User: The target is a TetR family bacterial regulatory protein from Pseudovibrio.

Target sequence: MTKKRLAPEDWFIAGFEALAKSGPAGLKVEPIARDLQTTKGSFYWHFKDLSHFKKALLERWRVLATEDVIASVQEVGTGGDRLVALTQKATTATGDLASLKIETTIREWARHDELAAETMAQIDAHRIKYVFDALEYEGPDKQTRAQLIYAAHLGLKLLRVSAGIKGRAERHMLLNLLKIGEDNVHLQDK

Starting minibinder: MTQEEFRALGRSDDPDARRFYRRLVRFSRRLNPDSDDGGEEAVSAFGLRLAFRWYRERQEERARR

A model of the two together, with the target as the first chain:
Amino acid sequence: MTKKRLAPEDWFIAGFEALAKSGPAGLKVEPIARDLQTTKGSFYWHFKDLSHFKKALLERWRVLATEDVIASVQEVGTGGDRLVALTQKATTATGDLASLKIETTIREWARHDELAAETMAQIDAHRIKYVFDALEYEGPDKQTRAQLIYAAHLGLKLLRVSAGIKGRAERHMLLNLLKIGEDNVHLQDK
Amino acid sequence: MTQEEFRALGRSDDPDARRFYRRLVRFSRRLNPDSDDGGEEAVSAFGLRLAFRWYRERQEERARR
């Protein structure tokens, strides 16, 4: 007999779909269980209640939003080269519009939910720290530079959605103005 | 996880893997509507990260048995 035993990841994917489709109002046990063709009992084997699920879903998002991207660029090298690689991933991939849609939804959710707000604050702080640590610049405005780089990235992601601007030239110009990366002059010639 | 490894879930003998594959393809198509490639390129980098974590959790669960 084949059991319908779902992994937590099945529930998280359904939760992300519900968020993207209906916002946080879509996070309800019975509709998600119905979408997964399973029962409320199966949900409670993994999660204590809906509040626990929302917390776990936000934590899974935090991991996805930070850990895998960082791991993929650490093999490039150090400092500015990692920032250049991050810029290239942000602009040359066909876009991870799925993650942008989900993150935009969670930022909207954060306007009215303390846990979502804490999650996005942790993600933003982690990403700013990553940029800070990647900067080879050691002057007194290092933190300000890291914040500007991240703020520009966030803004360019929004412009990609609203205006079709991929932001490749804008990201490279910012890095060149801040003299980040060994190939800045070389990249600018192209 | 690579796109090839992800596609292998769709051909797996494990019905849970095939169900997860179909769900994730649907998820990616709904969240990336500009993709018009018949499904194989509909799974984004984010989708591949979800698939990898599903696969890892399933292997760990089997190992505990």
């Amino acid at each position: 007999m084949t059991k319908k035993r779902l992994a937590p990841e099945d529930w998280f994917i359904a939760g992300f779909e519900a968020l993207a489709k209906s916002g946080p109002a879509g996070l309800k046990v019975e509709p998600i269980a119905r979408d997964l063709q399973t029962t409320k009992g199966s949900f409670y084997w993994h999660f204590k209640d809906l509040s626990h699920f929302k917390k776990a879903l936000l934590e899974r998002w935090r991991v996805l939003a930070t850990e895998d991207v960082i791991a993929s660029v650490q093999e490039v090298g150090t400092g500015g080269d990692r920032l250049v690689a991050l810029t290239q991933k942000a602009t040359t991939a066909t876009g991870d519009l799925a993650s942008l849609k989900i993150e935009t939804t969670i930022r909207e959710w954060a306007r009215h939910d303390e846990l979502a707000a804490e999650t996005m604050a942790q993600i933003d702080a982690h990403r700013i720290k990553y940029v800070f640590d990647a900067l080879e610049y050691e002057g007194p405005d290092k933190q300000t530079r890291a914040q500007l780089i991240y703020a520009a990235h966030l803004g360019l992601k929004l412009l990609r959605v609203s205006a079709g601007i991929k932001g490749r030239a804008e990201r490279h110009m910012l890095l060149n103005l801040l003299k980040i990366g060994e190939d800045n002059v070389h990249l600018q010639d192209k | 996880m690579t796109q090839e490894e992800f596609r292998a879930l769709g051909r797996s003998d494990d019905p849970d893997a095939r169900r997860f594959y179909r769900r994730l393809v649907r998820f990616s198509r709904r969240l990336n509507p500009d993709s018009d490639d018949g499904g194989e390129e509909a799974v984004s980098a984010f989708g591949l990260r979800l698939a990898f974590r599903w696969y890892r959790e399933r292997q760990e669960e089997r190992a505990r048995r």

Every structure and binding outcome here is computed, not measured.

In the first trial, binder F20, in helix 2, rests against target I13. Which direction does binding move with F20R?

Reply: Downward, in the prediction. The variant has no reliable placement on the target, probably because a charged side chain is a poor partner for the nonpolar I13. The starting design remains the parent sequence.

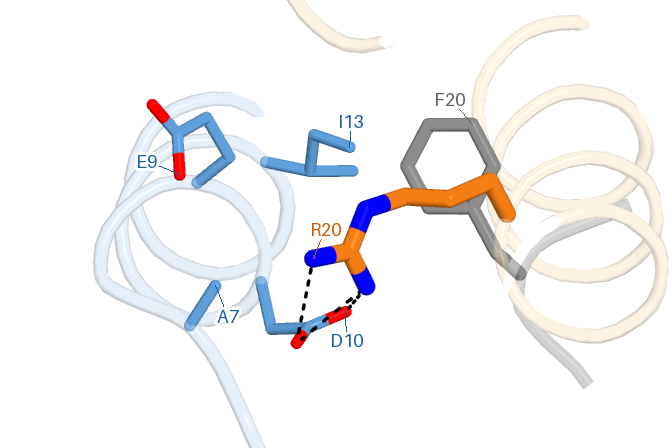
F20R beside target A7, E9, D10 and I13, with the old side chain gray, the new one orange and target residues blue. Each close-up shows one of several predicted models, with close polar atoms joined by dashes; the discussion ignores those that don't recur across predictions.

User: Binder W54, in helix 3, lies against target E9. Does W54R do anything to binding at all?

Reply: Yes, it weakens predicted binding, and no clear bound arrangement emerges. Arginine could in principle pair with E9, but charge apparently cannot replace the broad ring. W54 stays.

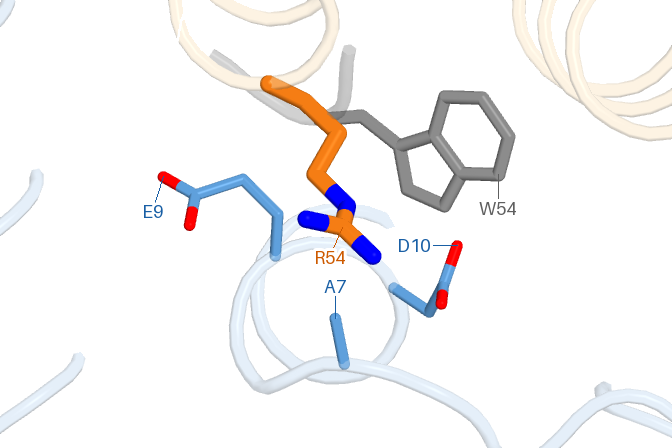
W54R with target A7, E9 and D10.

User: Binder E57, in helix 3, sits near the similarly charged target E9. Is binding diminished in the E57Y variant?

Reply: No; it is predicted to be enhanced. The tyrosine meets target A7 and P8, likely exchanging repulsion for useful packing. Elsewhere, binder R23 trades its salt bridge with target D10 for bridges with E17 and D35. E57Y joins the parent sequence.

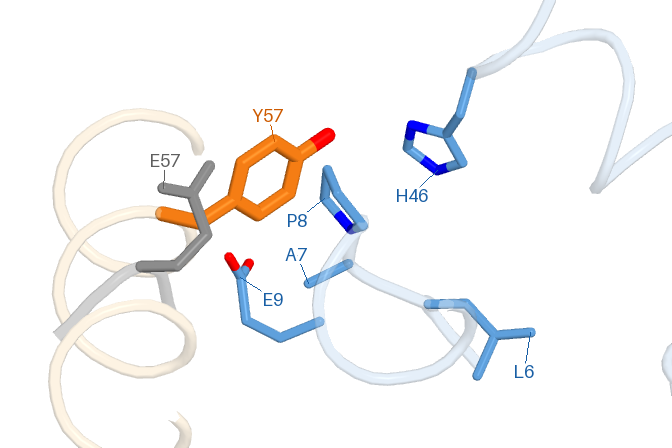
E57Y with target L6, A7, P8, E9 and H46.

User: Binder R49, in helix 3, touches target L64 and E67. Which way does binding move with R49W?

Reply: Downward, as modelled. Tryptophan contacts target R60, V63, L64 and D68, hydrogen bonding to the last. However, binder F27 loses target I102, and binder R23 and N32 lose hydrogen bonds, suggesting that the bulky ring shifts the fit elsewhere. R49 stays.

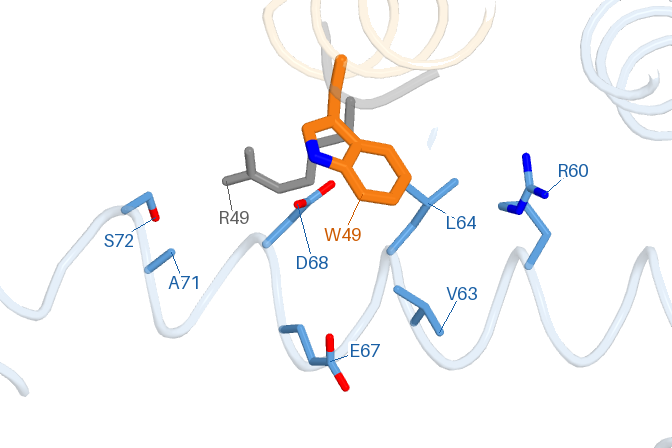
R49W with target R60, V63, L64, E67 and D68.

User: Binder R23, in helix 2, touches target I13 and L36, forms salt bridges with E17 and D35, and hydrogen bonds to the D35 backbone. Does R23L affect binding at all?

Reply: Yes, it strengthens predicted binding. Leucine nestles against target D10, I13 and L36, while binder R26 takes over the bridge to D35. An uncharged side chain probably suits this partly nonpolar patch better. R23L is carried forward.

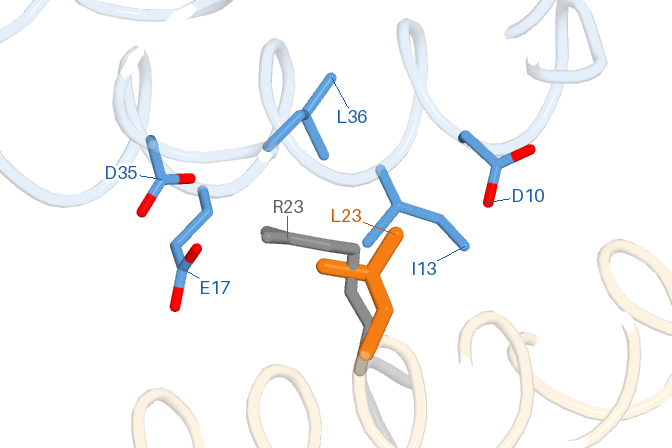
R23L with target D10, I13, E17, D35 and L36.

User: Binder W54 now touches target A7 and E9 and hydrogen bonds to D10. Is binding diminished in the W54F variant?

Reply: Yes, greatly diminished in the prediction. Phenylalanine keeps A7 and E9 but cannot make the hydrogen bond, and binder R49 loses its links to target L64 and E67. Tryptophan's size and shape may matter alongside its ring NH. W54 is retained.

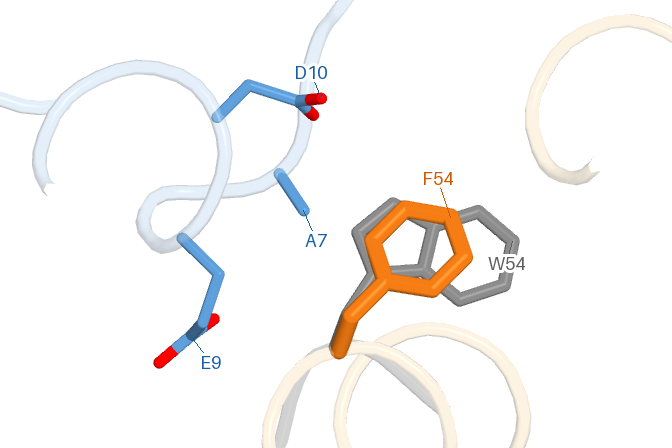
W54F with target A7, E9 and D10.

User: Binder L23 sits against target D10, I13 and L36. Which direction does binding take with L23M?

Reply: Sharply downward, by prediction. Methionine keeps D10 and I13 but misses L36, and binder R26 loses its bridge to target D35. The flexible, unbranched chain may fill this spot less well. L23 stays.

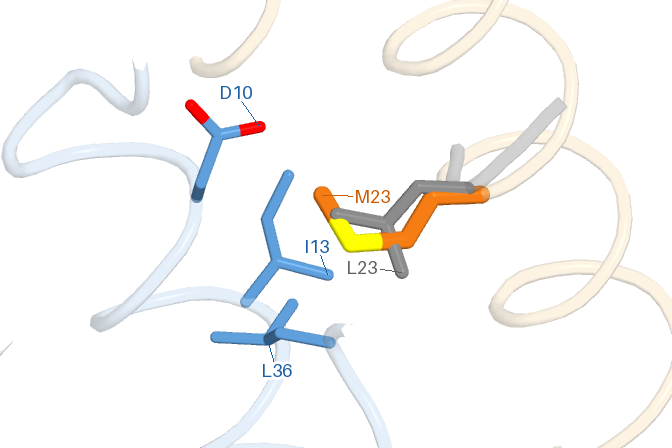
L23M with target D10, I13 and L36.

User: Binder F27, in helix 2, is surrounded by target I13, F16, E17, A98 and I102. Does F27Y do anything to binding?

Reply: Yes, it weakens modelled binding severely, leaving no trustworthy bound structure. The mutation adds only a hydroxyl, so this largely nonpolar pocket probably lacks the room or a partner for it. F27 is kept.

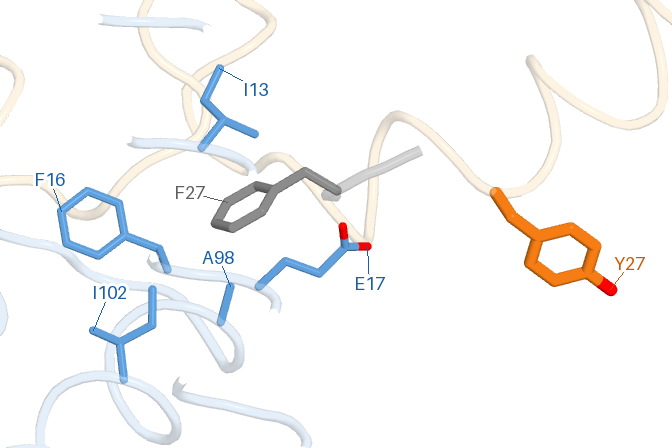
F27Y laid onto the parent's pose, with target I13, F16, E17, A98 and I102.

User: With binder F27 in that same pocket, is binding diminished in the F27I variant?

Reply: Yes, the predicted loss is large, and again the binder's placement is uncertain. Being hydrophobic seems insufficient, as a short, branched side chain lacks the ring's reach and flat face. The parent sequence is unchanged.

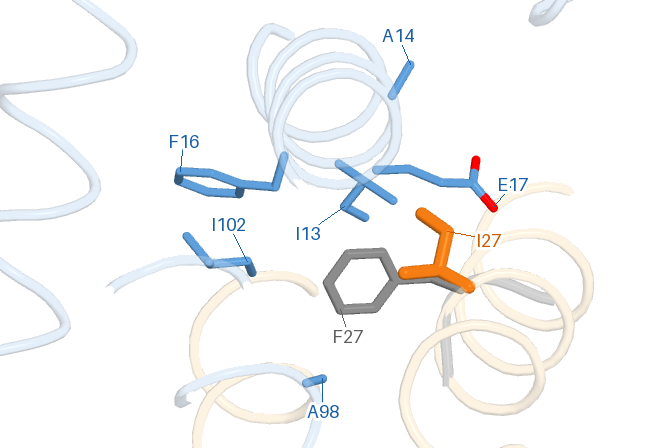
F27I laid onto the parent's pose, with target I13, A14, F16, E17, A98 and I102.

User: Binder D16, in helix 2, has no consistent contact with the target. Where does binding move with D16T?

Reply: Nowhere; the prediction stays about flat. Threonine touches target K4, and binder F46 picks up target S99, but these contacts apparently add little. D16T is not adopted.

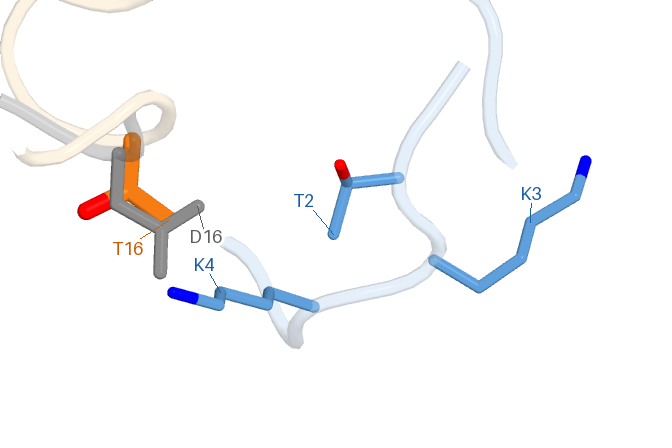
D16T with target T2, K3 and K4.

User: Binder R49 now hydrogen bonds to the backbone of target L64 and forms a salt bridge with E67. Does R49W do anything to binding in this parent sequence?

Reply: Yes, it weakens predicted binding greatly, and no dependable complex forms. Tryptophan cannot keep the salt bridge, and its rigid bulk is probably hard to accommodate here. R49 remains.

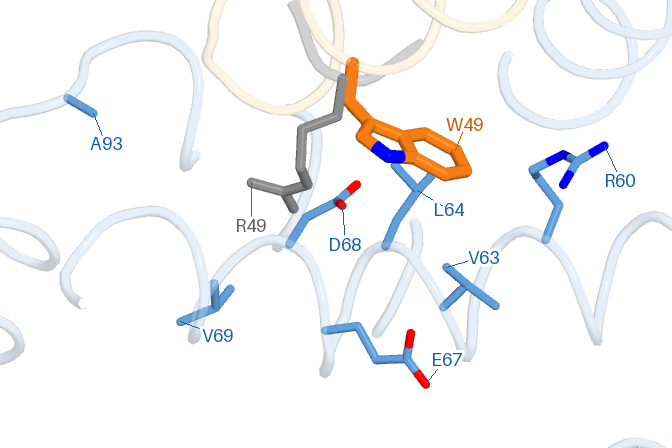
R49W with target R60, V63, L64, E67, D68 and A93.

User: Binder R53, in helix 3, bridges to target E67 and touches target E9 and the positively charged R60. Is binding diminished in the R53H variant?

Reply: No; computed binding is enhanced. Histidine still touches E9 and R60 and hydrogen bonds to E67, while binder L50 gains target I13. Being mostly neutral, histidine plausibly eases repulsion from R60 while preserving a polar link. R53H enters the parent sequence.

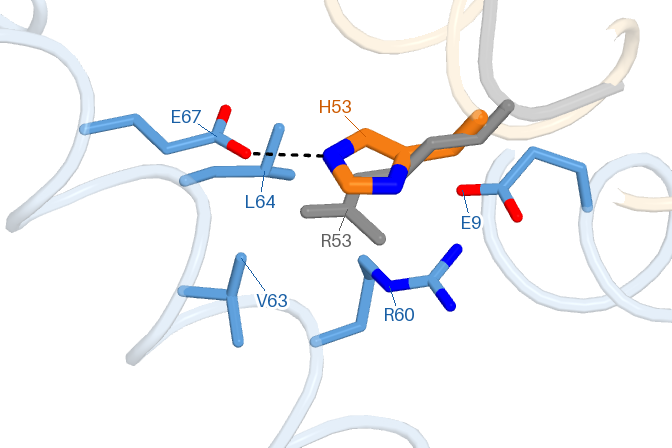
R53H with target E9, R60, V63, L64 and E67.

User: Binder D37 lies in a loop, without lasting target contact. Which direction does binding move with D37N?

Reply: Neither way; it is predicted to stay about level. Binder F27 gains target A98, but the asparagine finds no steady partner either, which probably explains why removing the charge matters little. D37 stays.

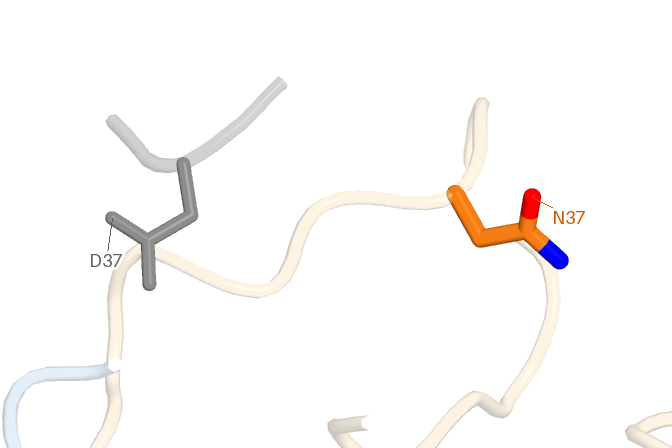
D37N with the old binder laid onto the new pose and no target residue close enough to draw.

User: Binder W54 now rests only on target E9. Does W54F change binding at all in this setting?

Reply: Yes, it weakens it markedly in the prediction. Phenylalanine touches target A7 and E9, while binder R58 loses A7. The contacts do not explain so large a drop, but this parent has no W54 hydrogen bond to lose, so the larger ring itself may be what counts. W54 is kept.

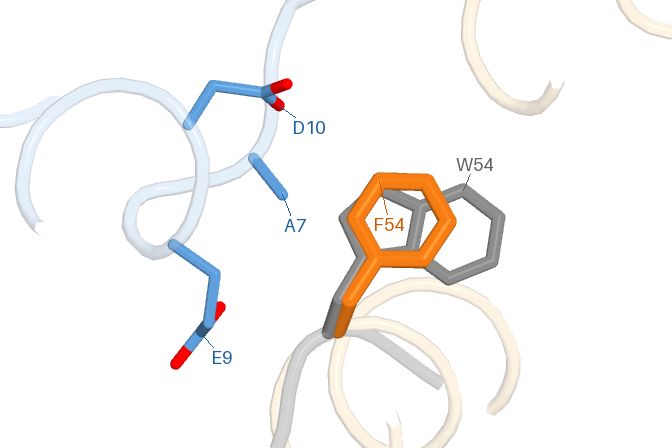
W54F beside target A7, E9 and D10.

User: Binder L23 still contacts target D10, I13 and L36. Is binding diminished in the L23Y variant?

Reply: No, predicted binding is essentially undiminished. Tyrosine keeps those contacts, including the L36 that methionine misses, and hydrogen bonds to the backbone of target D10 and A14. Binder R26 loses its bridges to target E17 and D35, so gains and losses may cancel. The parent sequence keeps L23.

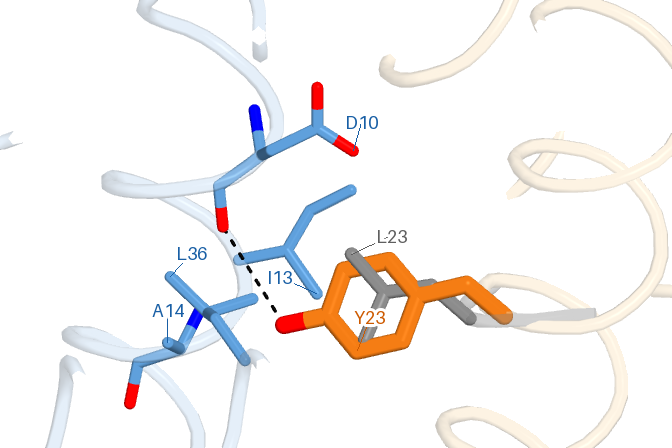
L23Y with target D10, I13, A14 and L36.

User: Binder F46, in helix 3, tucks against target W61, L64, S99 and I102. Which way does binding go with F46N?

Reply: Steeply downward, as computed. Asparagine hydrogen bonds to S99 but gives up the other contacts, and binder H53 loses its bond to target E67. A small polar group probably cannot make up for a ring covering this hydrophobic surface. F46 stays.

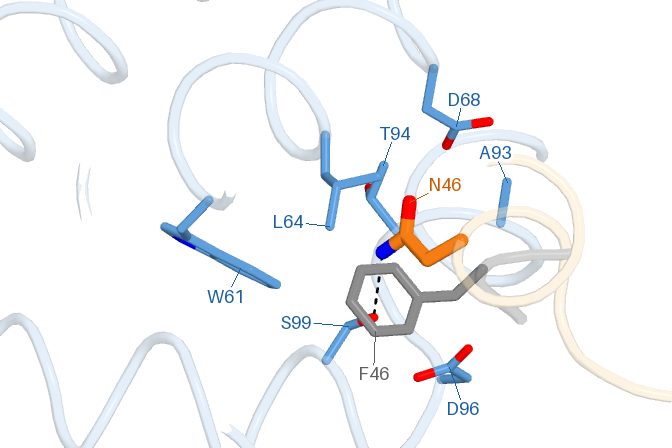
F46N with target W61, L64, D68, A93, D96 and S99.

User: Binder F27 currently touches target I13, F16, E17 and I102. Does F27L do anything to binding?

Reply: Yes, it is expected to weaken it greatly. Leucine holds I13, F16 and E17 but falls short of I102, and binder L31 loses target A20. Together with F27Y and F27I, this suggests a pocket closely matched to phenylalanine. F27 remains.

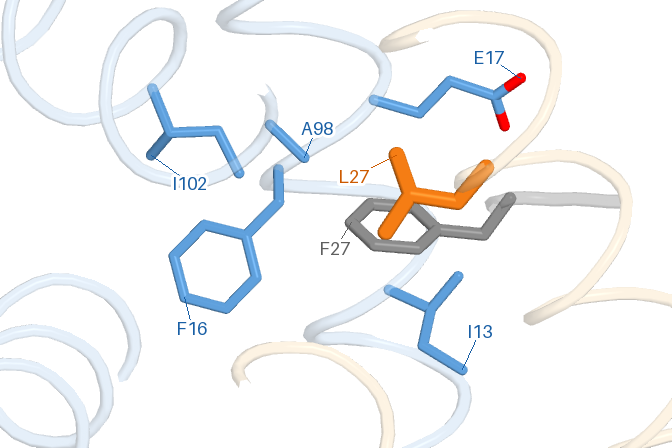
F27L with target I13, F16, E17, A98 and I102.

User: Which design is best overall?

Reply: The one carrying E57Y, R23L and R53H. It is predicted to bind far better than the start, with a confidently modelled interface.

Final sequence: MTQEEFRALGRSDDPDARRFYRLLVRFSRRLNPDSDDGGEEAVSAFGLRLAFHWYRYRQEERARR

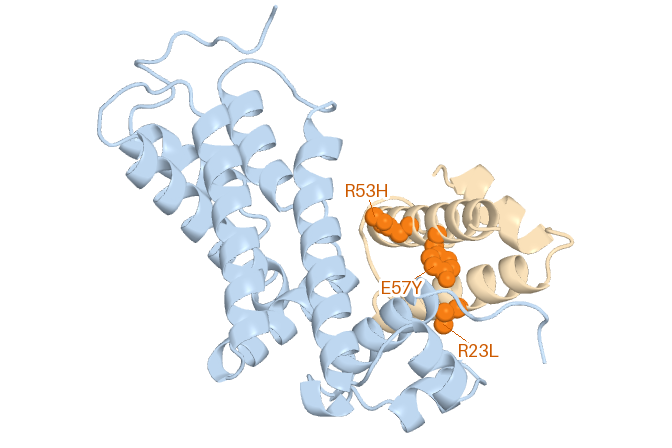
The final complex, with the target pale blue, the binder pale orange and the side chains changed by R23L, R53H and E57Y as orange spheres.

User: What does this target want from a binder?

Reply: The predictions favor aromatic anchors on binder helices 2 and 3: F20 against target I13, F27 spanning target I13, F16 and I102, F46 against target W61 and L64, and W54 over target E9.

Around them, they favor uncharged side chains that fit closely: leucine or tyrosine at 23 reaching target L36, histidine at 53 beside target R60 and E67, and tyrosine at 57 on target A7 and P8. Arginine fares better than tryptophan at 49, near the acidic target E67 and D68. The mutations tried at binder 16 and 37 make little difference.

They disfavor shrinking the anchors or making them more polar, methionine or arginine at 23, and placing like charges beside target E9 or R60.